The target is a type II toxin-antitoxin system HicB family antitoxin from Acidobacteriota, possibly a single domain of it.

Target sequence: MKNHVFNIVVEEDEHEDGRPAFRAYCPALESMGAATWGDTREEAIKHIGEVLHIIVDELSEEGKEIPPDALISSTRSSAVSVSV

Starting nanobody, numbered sequentially along the chain: QVQLVESGGGLVQAGGSLRLACIASGRFAHRFAIAWFRQAPGKEREFVAAISSSGDSTYYGESVKGRFTISRDNAKNTVYLQMNRLKPEDTAVYFCAATLLIYKSMLSPRHFLFWGQGTQVTVSS

Structure prediction before any mutation:
């Protein structure tokens, strides 16, 4: 089992009725679908973790590595850990 | 990235049926949840139905419950929308859309990342 720590961005967003929401995404993997939402910051982080787990499982089945630029290498990035 | 192509649209009499197909292709297309949205002239896109990647979870808009059925065939990477007892108010461009994760609270157009070009459905009175 390996843990990977991903570079993610969590930003404020809102529902159509103006209630607060949060968007979370992994820029390096956005073209693969690495973006999601939550009603709270914590929920958005949980959801992007679930999304990244799906992507990692698929990369593993294809025999491919996680792109290095998706993984944490900077103190300025937000992070989420995904175990596989 | 995933690409989506809709088919099956057309002209049909009120009370009739159509079956739309959303064919997904590209990298790991089978992992995506798929939804149908529709847009009538001068209106915003409206949620119609969604299905999880496994097919275990399905969701329907109130205006189509009991008349429309969403299903998927993952061997063909295809999601179907069976539309029965069609009404003139079902007339719209129907779009399929994809995202990796859906929840009941995340079924607005903004929650879907990839979109098809749409197929016209016209229901005559």
């Amino acid at each position: 089992m390996k843990n990977h720590v991903f570079n993610i961005v969590v930003e404020e967003d809102e529902h159509e009725d103006g209630r607060p929401a949060f968007r979370a995404y992994c820029p390096a993997l956005e073209s693969m679908g690495a973006a999601t939402w939550g009603d709270t910051r914590e929920e958005a982080i949980k959801h992007i973790g679930e999304v990244l787990h799906i992507i990692v499982d698929e990369l593993s089945e294809e025999g491919k590595e996680i792109p290095p630029d998706a993984l944490i290498s900077s103190t300025r990035s937000s992070a989420v850990s995904v175990s596989v | 990235q995933v690409q989506l192509v809709e088919s099956g649209g057309g002209l049909v009499q009120a009370g009739g049926s159509l079956r739309l197909a959303c064919i997904a292709s590209g990298r790991f297309a089978h992992r995506f949840a798929i939804a149908w949205f529709r847009q009538a002239p001068g209106k915003e896109r409206e949620f119609v139905a969604a299905i999880s990647s496994s097919g275990d979870s399905t969701y329907y808009g109130e205006s189509v419950k009991g008349r429309f059925t969403i299903s998927r065939d993952n061997a063909k990477n295809t999601v179907y929308l069976q539309m029965n007892r069609l009404k003139p108010e079902d007339t719209a461009v129907y779009f399929c859309a994809a995202t990796l994760l859906i929840y009941k609270s995340m079924l607005s157009p903004r929650h879907f990342l990839f979109w098809g070009q749409g197929t016209q459905v016209t229901v005559s009175s």

Target and binder are modelled together, so every structure and binding outcome here is computed rather than measured.

What does R31Y+H111E mean for binding the target? Greatly reduced binding is predicted. The binder's Arg31, in CDR1, forms salt bridges with Glu58 and Glu61 on a target helix, whereas tyrosine keeps a hydrogen bond to Glu61 and packing on Ile54. In CDR3, Glu111 touches target Trp37 as histidine did. Both substitutions make the binder more negative against an acidic surface, a plausible cost.

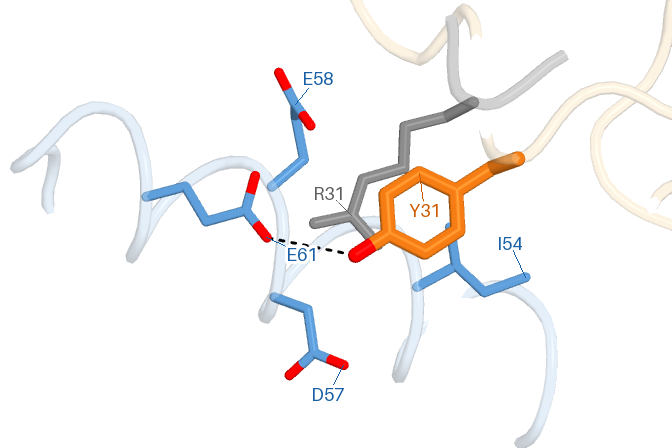
R31Y near target Ile54, Asp57, Glu58 and Glu61, with the old side chain gray, the new one orange and target residues blue. Dashes in these pictures mark polar contacts in a single prediction; the description keeps to bonds found in a majority of the models.

Is H111F a favourable change? Yes, the prediction is favourable. Histidine packs only against target Trp37, while phenylalanine also reaches His15, and the binder's Met106 now meets both. A larger, less polar ring seems to suit this aromatic patch. The variant becomes the reference, the design that subsequent substitutions are made on and compared with.

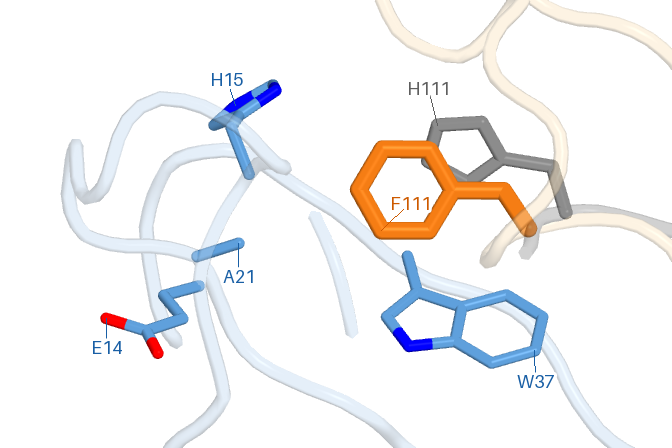
H111F near target His15, Ala21 and Trp37.

How does R31I+F111P change affinity? It probably lowers it sharply, according to the model. Ile31 still lies against target Ile54 and Glu58 but cannot form salt bridges. Pro111 keeps target Trp37, loses His15 and constrains the CDR3 backbone. Either substitution could be responsible.

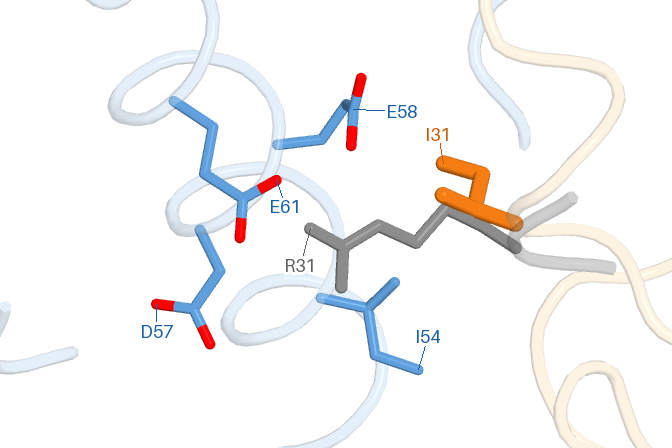
R31I near target Ile54, Glu58 and Glu61.

What is the consequence of M106D+R110N? Binding is predicted to weaken, and the binder sits differently. In CDR3, Met106 covers target His15, Trp37, Gly38 and Asp39, but aspartate finds no stable partner. Arg110 pairs with target Asp13 and hydrogen-bonds to the Glu14 backbone, whereas Asn110 ends up at Glu30. These losses may be what dislodges the loop.

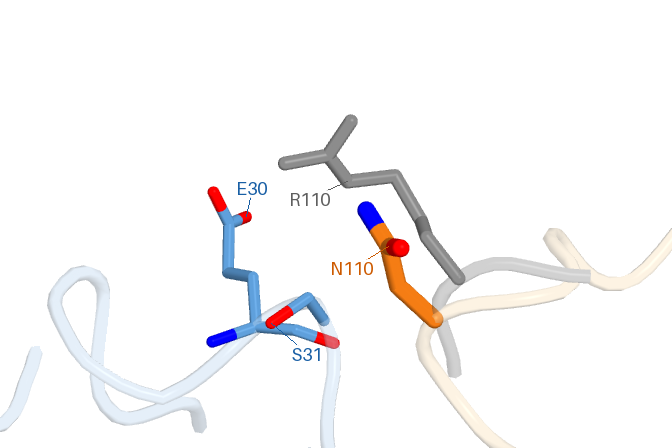
R110N near target Glu30 and Ser31, with the old binder superimposed on the new pose.

Would S108F+R110Y help binding? No, it is predicted to be strongly unfavourable. The binder's Ser108 rests on target Glu16, and Arg110 runs along Asp13 to Glu16. The variant cannot be placed reliably, so its contacts are unknown, though losing a positive charge beside this acidic stretch is a plausible cause.

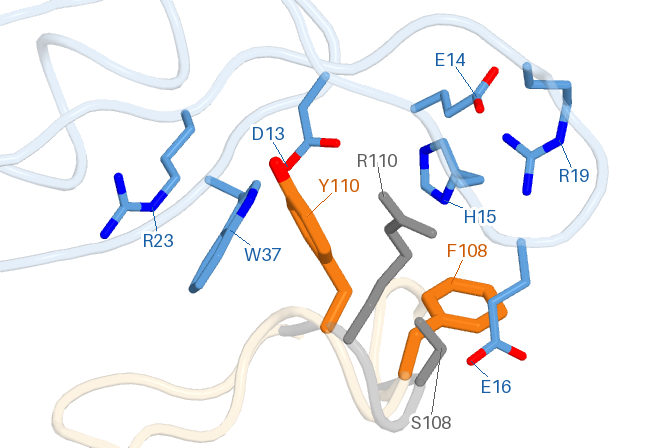
S108F+R110Y superimposed on the earlier pose, near target Asp13, Glu14, His15 and Glu16.

What does S57T+M106L do to affinity? It probably raises it, by prediction. Position 57, in CDR2, has no lasting target contact with either side chain. Leu106 trades methionine's broad reach for packing on target Trp37, and the binder's Ser105 gains a hydrogen bond to target Asp39. The shorter side chain may let CDR3 settle better, but the round cannot separate the substitutions. Both enter the reference.

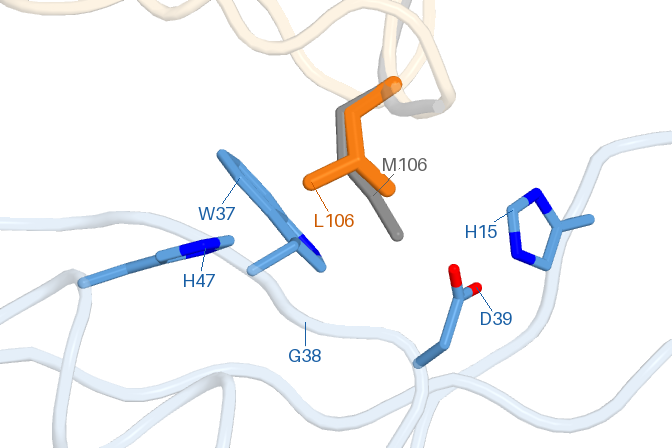
M106L near target His15, Trp37, Gly38 and Asp39.

How does binding fare with P109I+R110T? A large reduction is predicted. The binder's Pro109 lies against target Glu16 and presumably stiffens the loop beside Arg110. No trustworthy placement emerges for the variant, but threonine is too short and uncharged to reproduce arginine's salt bridge with target Asp13.

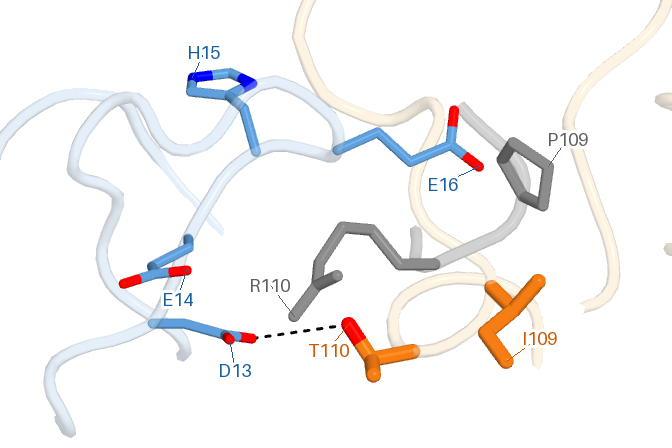
P109I+R110T near target Asp13, Glu14, His15 and Glu16.

Does F28W+L101S favour binding? No, the model finds it unfavourable. In CDR1, Phe28 packs on target Met32, Ile55 and Glu58. Tryptophan gives up Ile55, reaches Leu59 and hydrogen-bonds to Glu62. In CDR3, Leu101 covers target Glu50, Val51 and Ile54, while serine only grazes Val51. Poorer nonpolar cover of the helix may outweigh the new bond.

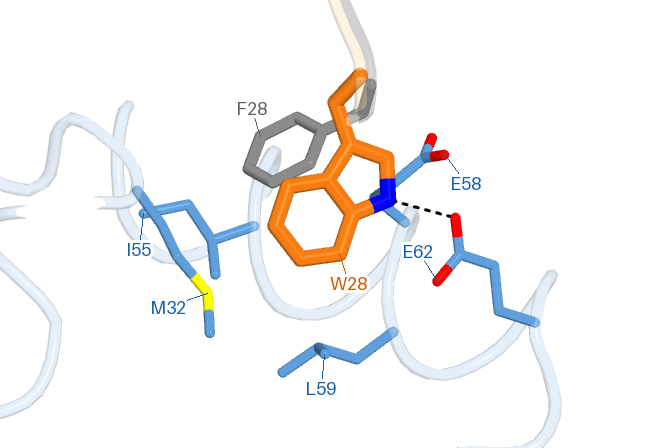
F28W near target Met32, Ile55, Glu58, Leu59 and Glu62.

How does L106F+F111H affect affinity? The expected effect is to lower it. Phe106 spreads over target His15, Trp37, Gly38 and Asp39, much as methionine did, and the binder's Ser105 loses its bond to Asp39. His111 gives up target His15, reversing the gain of round two, which may account for the decline.

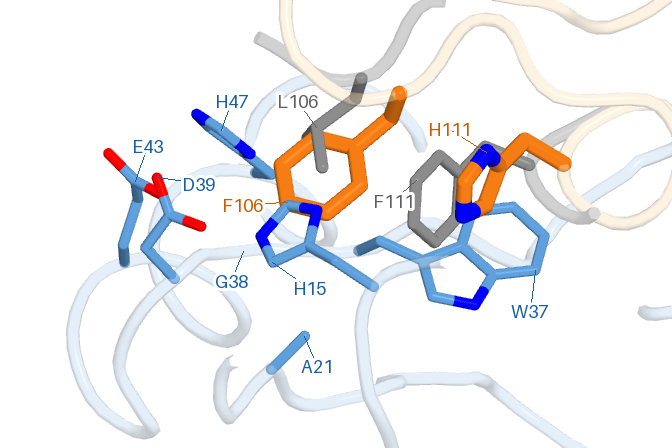
L106F+F111H near target His15, Trp37, Gly38 and Asp39.

What follows from R27K+R110W? Much weaker binding is predicted. In CDR1, Lys27 preserves arginine's salt bridge with target Glu62. Trp110 merely brushes target Glu14, Glu16 and Trp37, with neither the Asp13 salt bridge nor the Glu14 backbone bond. Position 110 is the likelier culprit, suggesting that bulk cannot replace arginine's polar interactions.

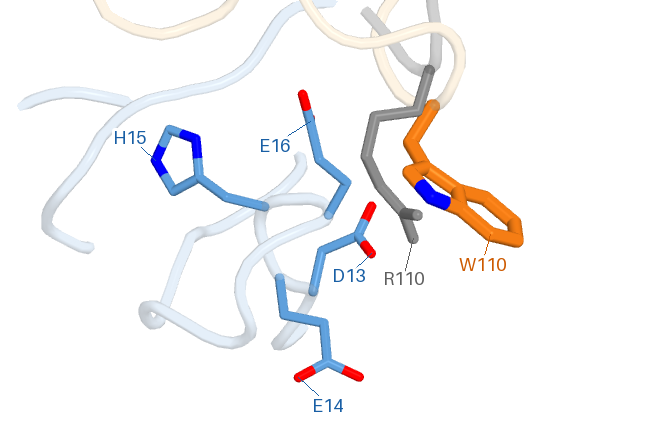
R110W near target Asp13, Glu14, His15 and Glu16.

Is R31Y+R110N good for binding? No, it is strongly unfavourable in the model. Tyr31 hydrogen-bonds to target Glu61 and Asn110 to the target's Glu14 backbone, but the salt bridges of both arginines vanish. Neutral hydrogen bonds appear to be poor replacements on so acidic a surface.

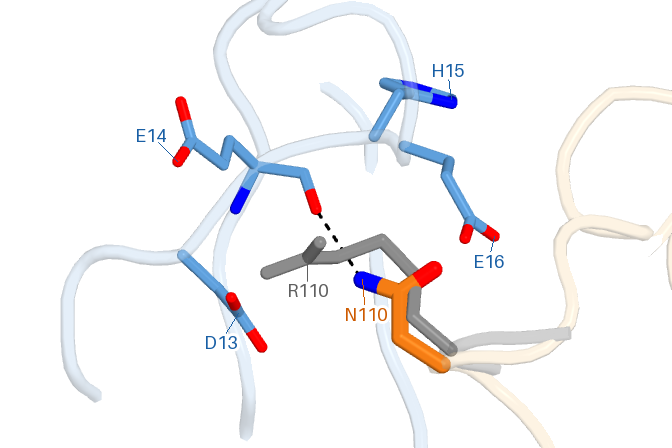
R110N near target Asp13, Glu14, His15 and Glu16.

Which way does R27Q+L113F move affinity? Probably far down, the prediction says. Gln27 turns the salt bridge with target Glu62 into a hydrogen bond. In CDR3, Phe113 touches target Gly33, Ala35 and Trp37 just as leucine does. Elsewhere, the binder's Leu101 leaves target Ile54 and its Ser105 releases target Asp39. The ring may wedge the loop aside, but the contacts do not clearly explain so large a drop.

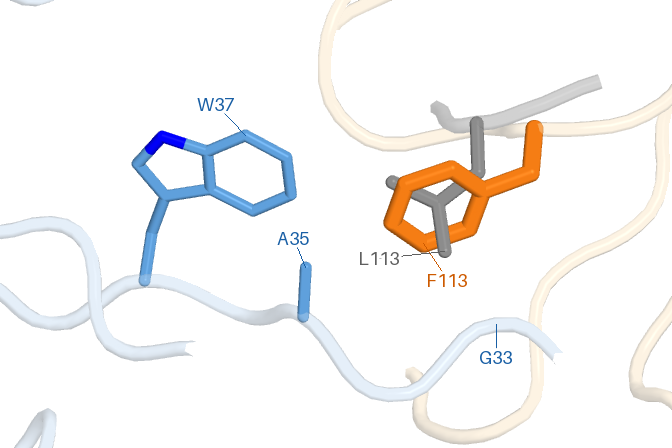
L113F near target Gly33, Ala35 and Trp37.

What does L101V+S108G mean for binding? Enhanced binding is predicted. Val101 keeps target Val51 but loses Glu50 and Ile54, and Gly108 hardly meets target Glu16, on which serine rested. The binder's framework Glu44 is also no longer close to Glu16. Relieved repulsion or glycine's backbone freedom may help, though neither substitution is tested alone. Both are carried into the reference.

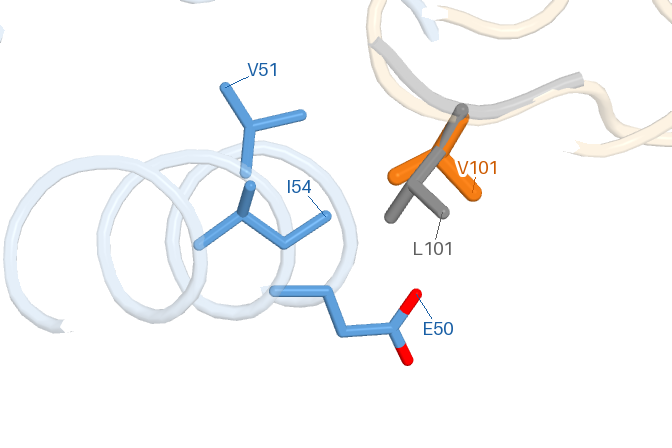
L101V near target Glu50, Val51 and Ile54.

Is R27W a favourable substitution? It is predicted to be neutral. The binder's Arg27 pairs with target Glu62 but sits near the like-charged Lys64. Tryptophan hydrogen-bonds to Glu62 and packs on target Met32 and Leu59, apparently an even trade. The reference keeps arginine.

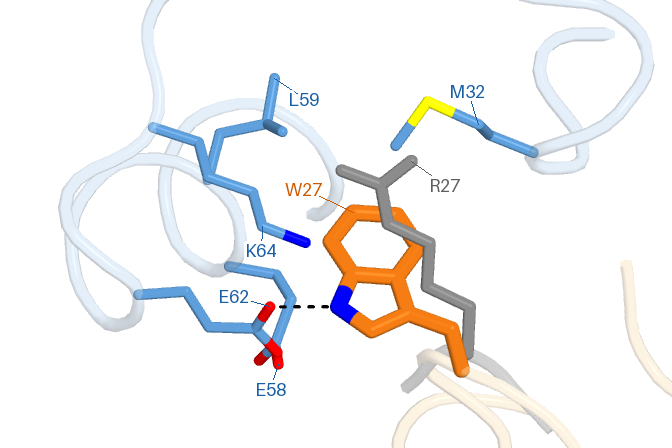
R27W near target Met32, Leu59, Glu62 and Lys64.

How does R31N+G108N change affinity? It probably lowers it, going by the model. Asn31 retains only target Ile54, without arginine's salt bridges to Glu58 and Glu61. Asn108 packs on target Glu16, but the binder's Glu44 approaches that residue again and its Arg110 loses a backbone hydrogen bond there. Both loops may contribute to the decline.

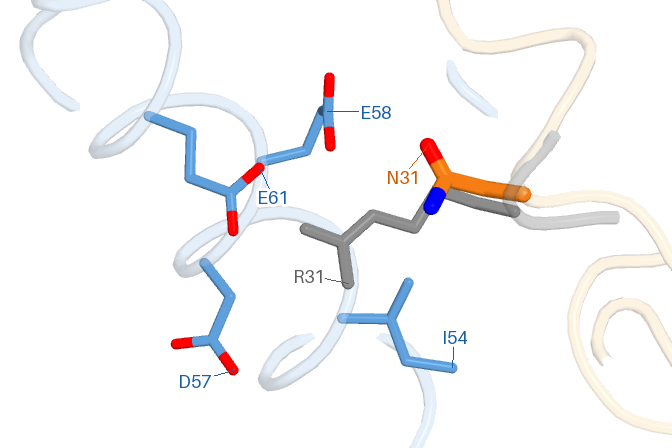
R31N near target Ile54, Glu58 and Glu61.

What is the effect of F114Y on binding? Essentially unaltered binding is predicted. Phe114, in CDR3, packs against target Gly33, while tyrosine hydrogen-bonds to the target's Ser31 backbone. Meanwhile the binder's His30 loses its bond to target Glu58, and its Leu113 leaves target Ala35. Gains and losses seem to cancel, and the reference stands.

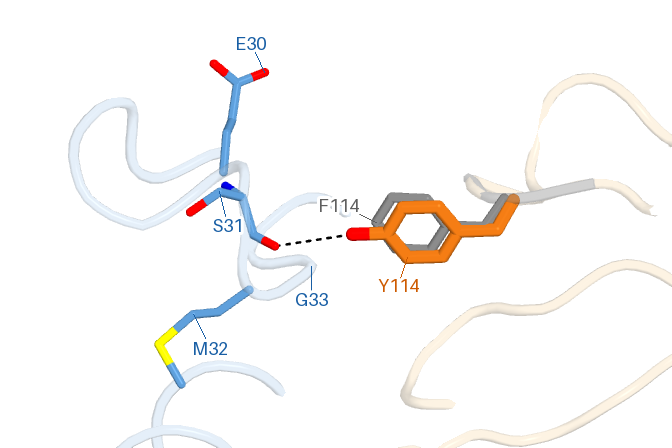
F114Y near target Ser31, Met32 and Gly33.

Would R31K+Y103R benefit binding? No, the prediction is strongly unfavourable. Lys31 keeps the charge yet holds no stable target contact. In CDR3, Tyr103 packs on target His47 and hydrogen-bonds to Glu50, whereas arginine instead pairs with Glu43. Positive charge alone seems insufficient, and arginine's reach at 31 or the ring at 103 may matter.

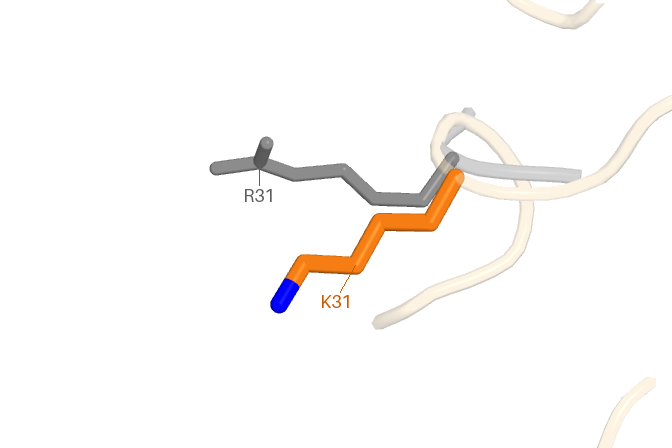
R31K with the old binder superimposed on the new pose, and no target residue near enough to draw.

What happens to affinity with P109V+F111L? It is expected to fall steeply. Val109 only skims target Glu16, where proline packed. Leu111 loses target His15 and only lightly meets Thr36 and Trp37. Between them, the binder's Arg110 loses its hold on Glu16, suggesting that proline's rigidity, the aromatic ring or both keep this segment seated.

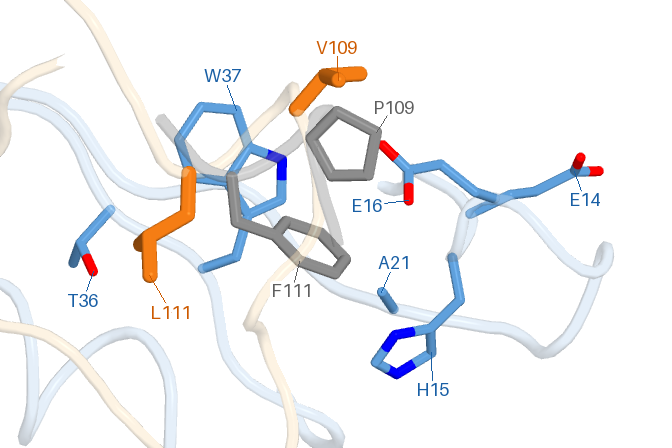
P109V+F111L near target His15, Glu16, Thr36 and Trp37.

How does V101I bear on binding? The model leaves it about the same. Valine touches only target Val51, and isoleucine adds Glu50 and Ile54 without evident benefit. A modest nonpolar side chain seems sufficient here, and the reference keeps valine.

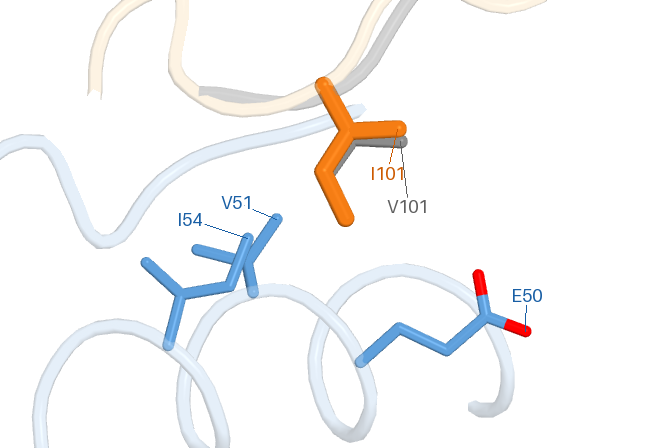
V101I near target Glu50, Val51 and Ile54.

The best design overall comes from round thirteen and carries S57T+L101V+M106L+S108G+H111F. Its interface is modelled with confidence, and it is predicted to bind far better than the starting nanobody.

Final sequence: QVQLVESGGGLVQAGGSLRLACIASGRFAHRFAIAWFRQAPGKEREFVAAISSSGDTTYYGESVKGRFTISRDNAKNTVYLQMNRLKPEDTAVYFCAATLVIYKSLLGPRFFLFWGQGTQVTVSS

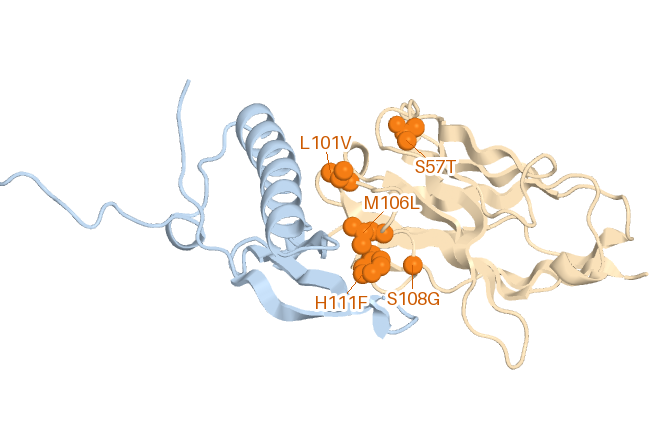
The final complex, with the target pale blue, the binder pale orange and side chains that differ from the start as orange spheres.

Against this target, the predictions favor arginines on the acidic patches and well-fitted nonpolar side chains between them. Binder Arg31 pairs with target Glu58 and Glu61, and binder Arg110 grips target Asp13 to Glu16. Every variant replacing either fares worse, although each also carries a second substitution.

Around target Trp37, they favor phenylalanine at binder position 111, the only gain traced to a single substitution, with leucines at 106 and 113. Pro109 is best kept, and glycine at 108 accompanies an improvement. Along the target helix, the binder's Phe28, Leu100 and a valine or isoleucine at 101 supply nonpolar cover, while its Tyr103 and His30 hydrogen-bond to target Glu50 and Glu58. There is latitude for tryptophan at binder position 27 and tyrosine at 114.

The predictions argue against removing either key arginine, putting acidic residues at 106 or 111, or enlarging a side chain merely to touch more of the target.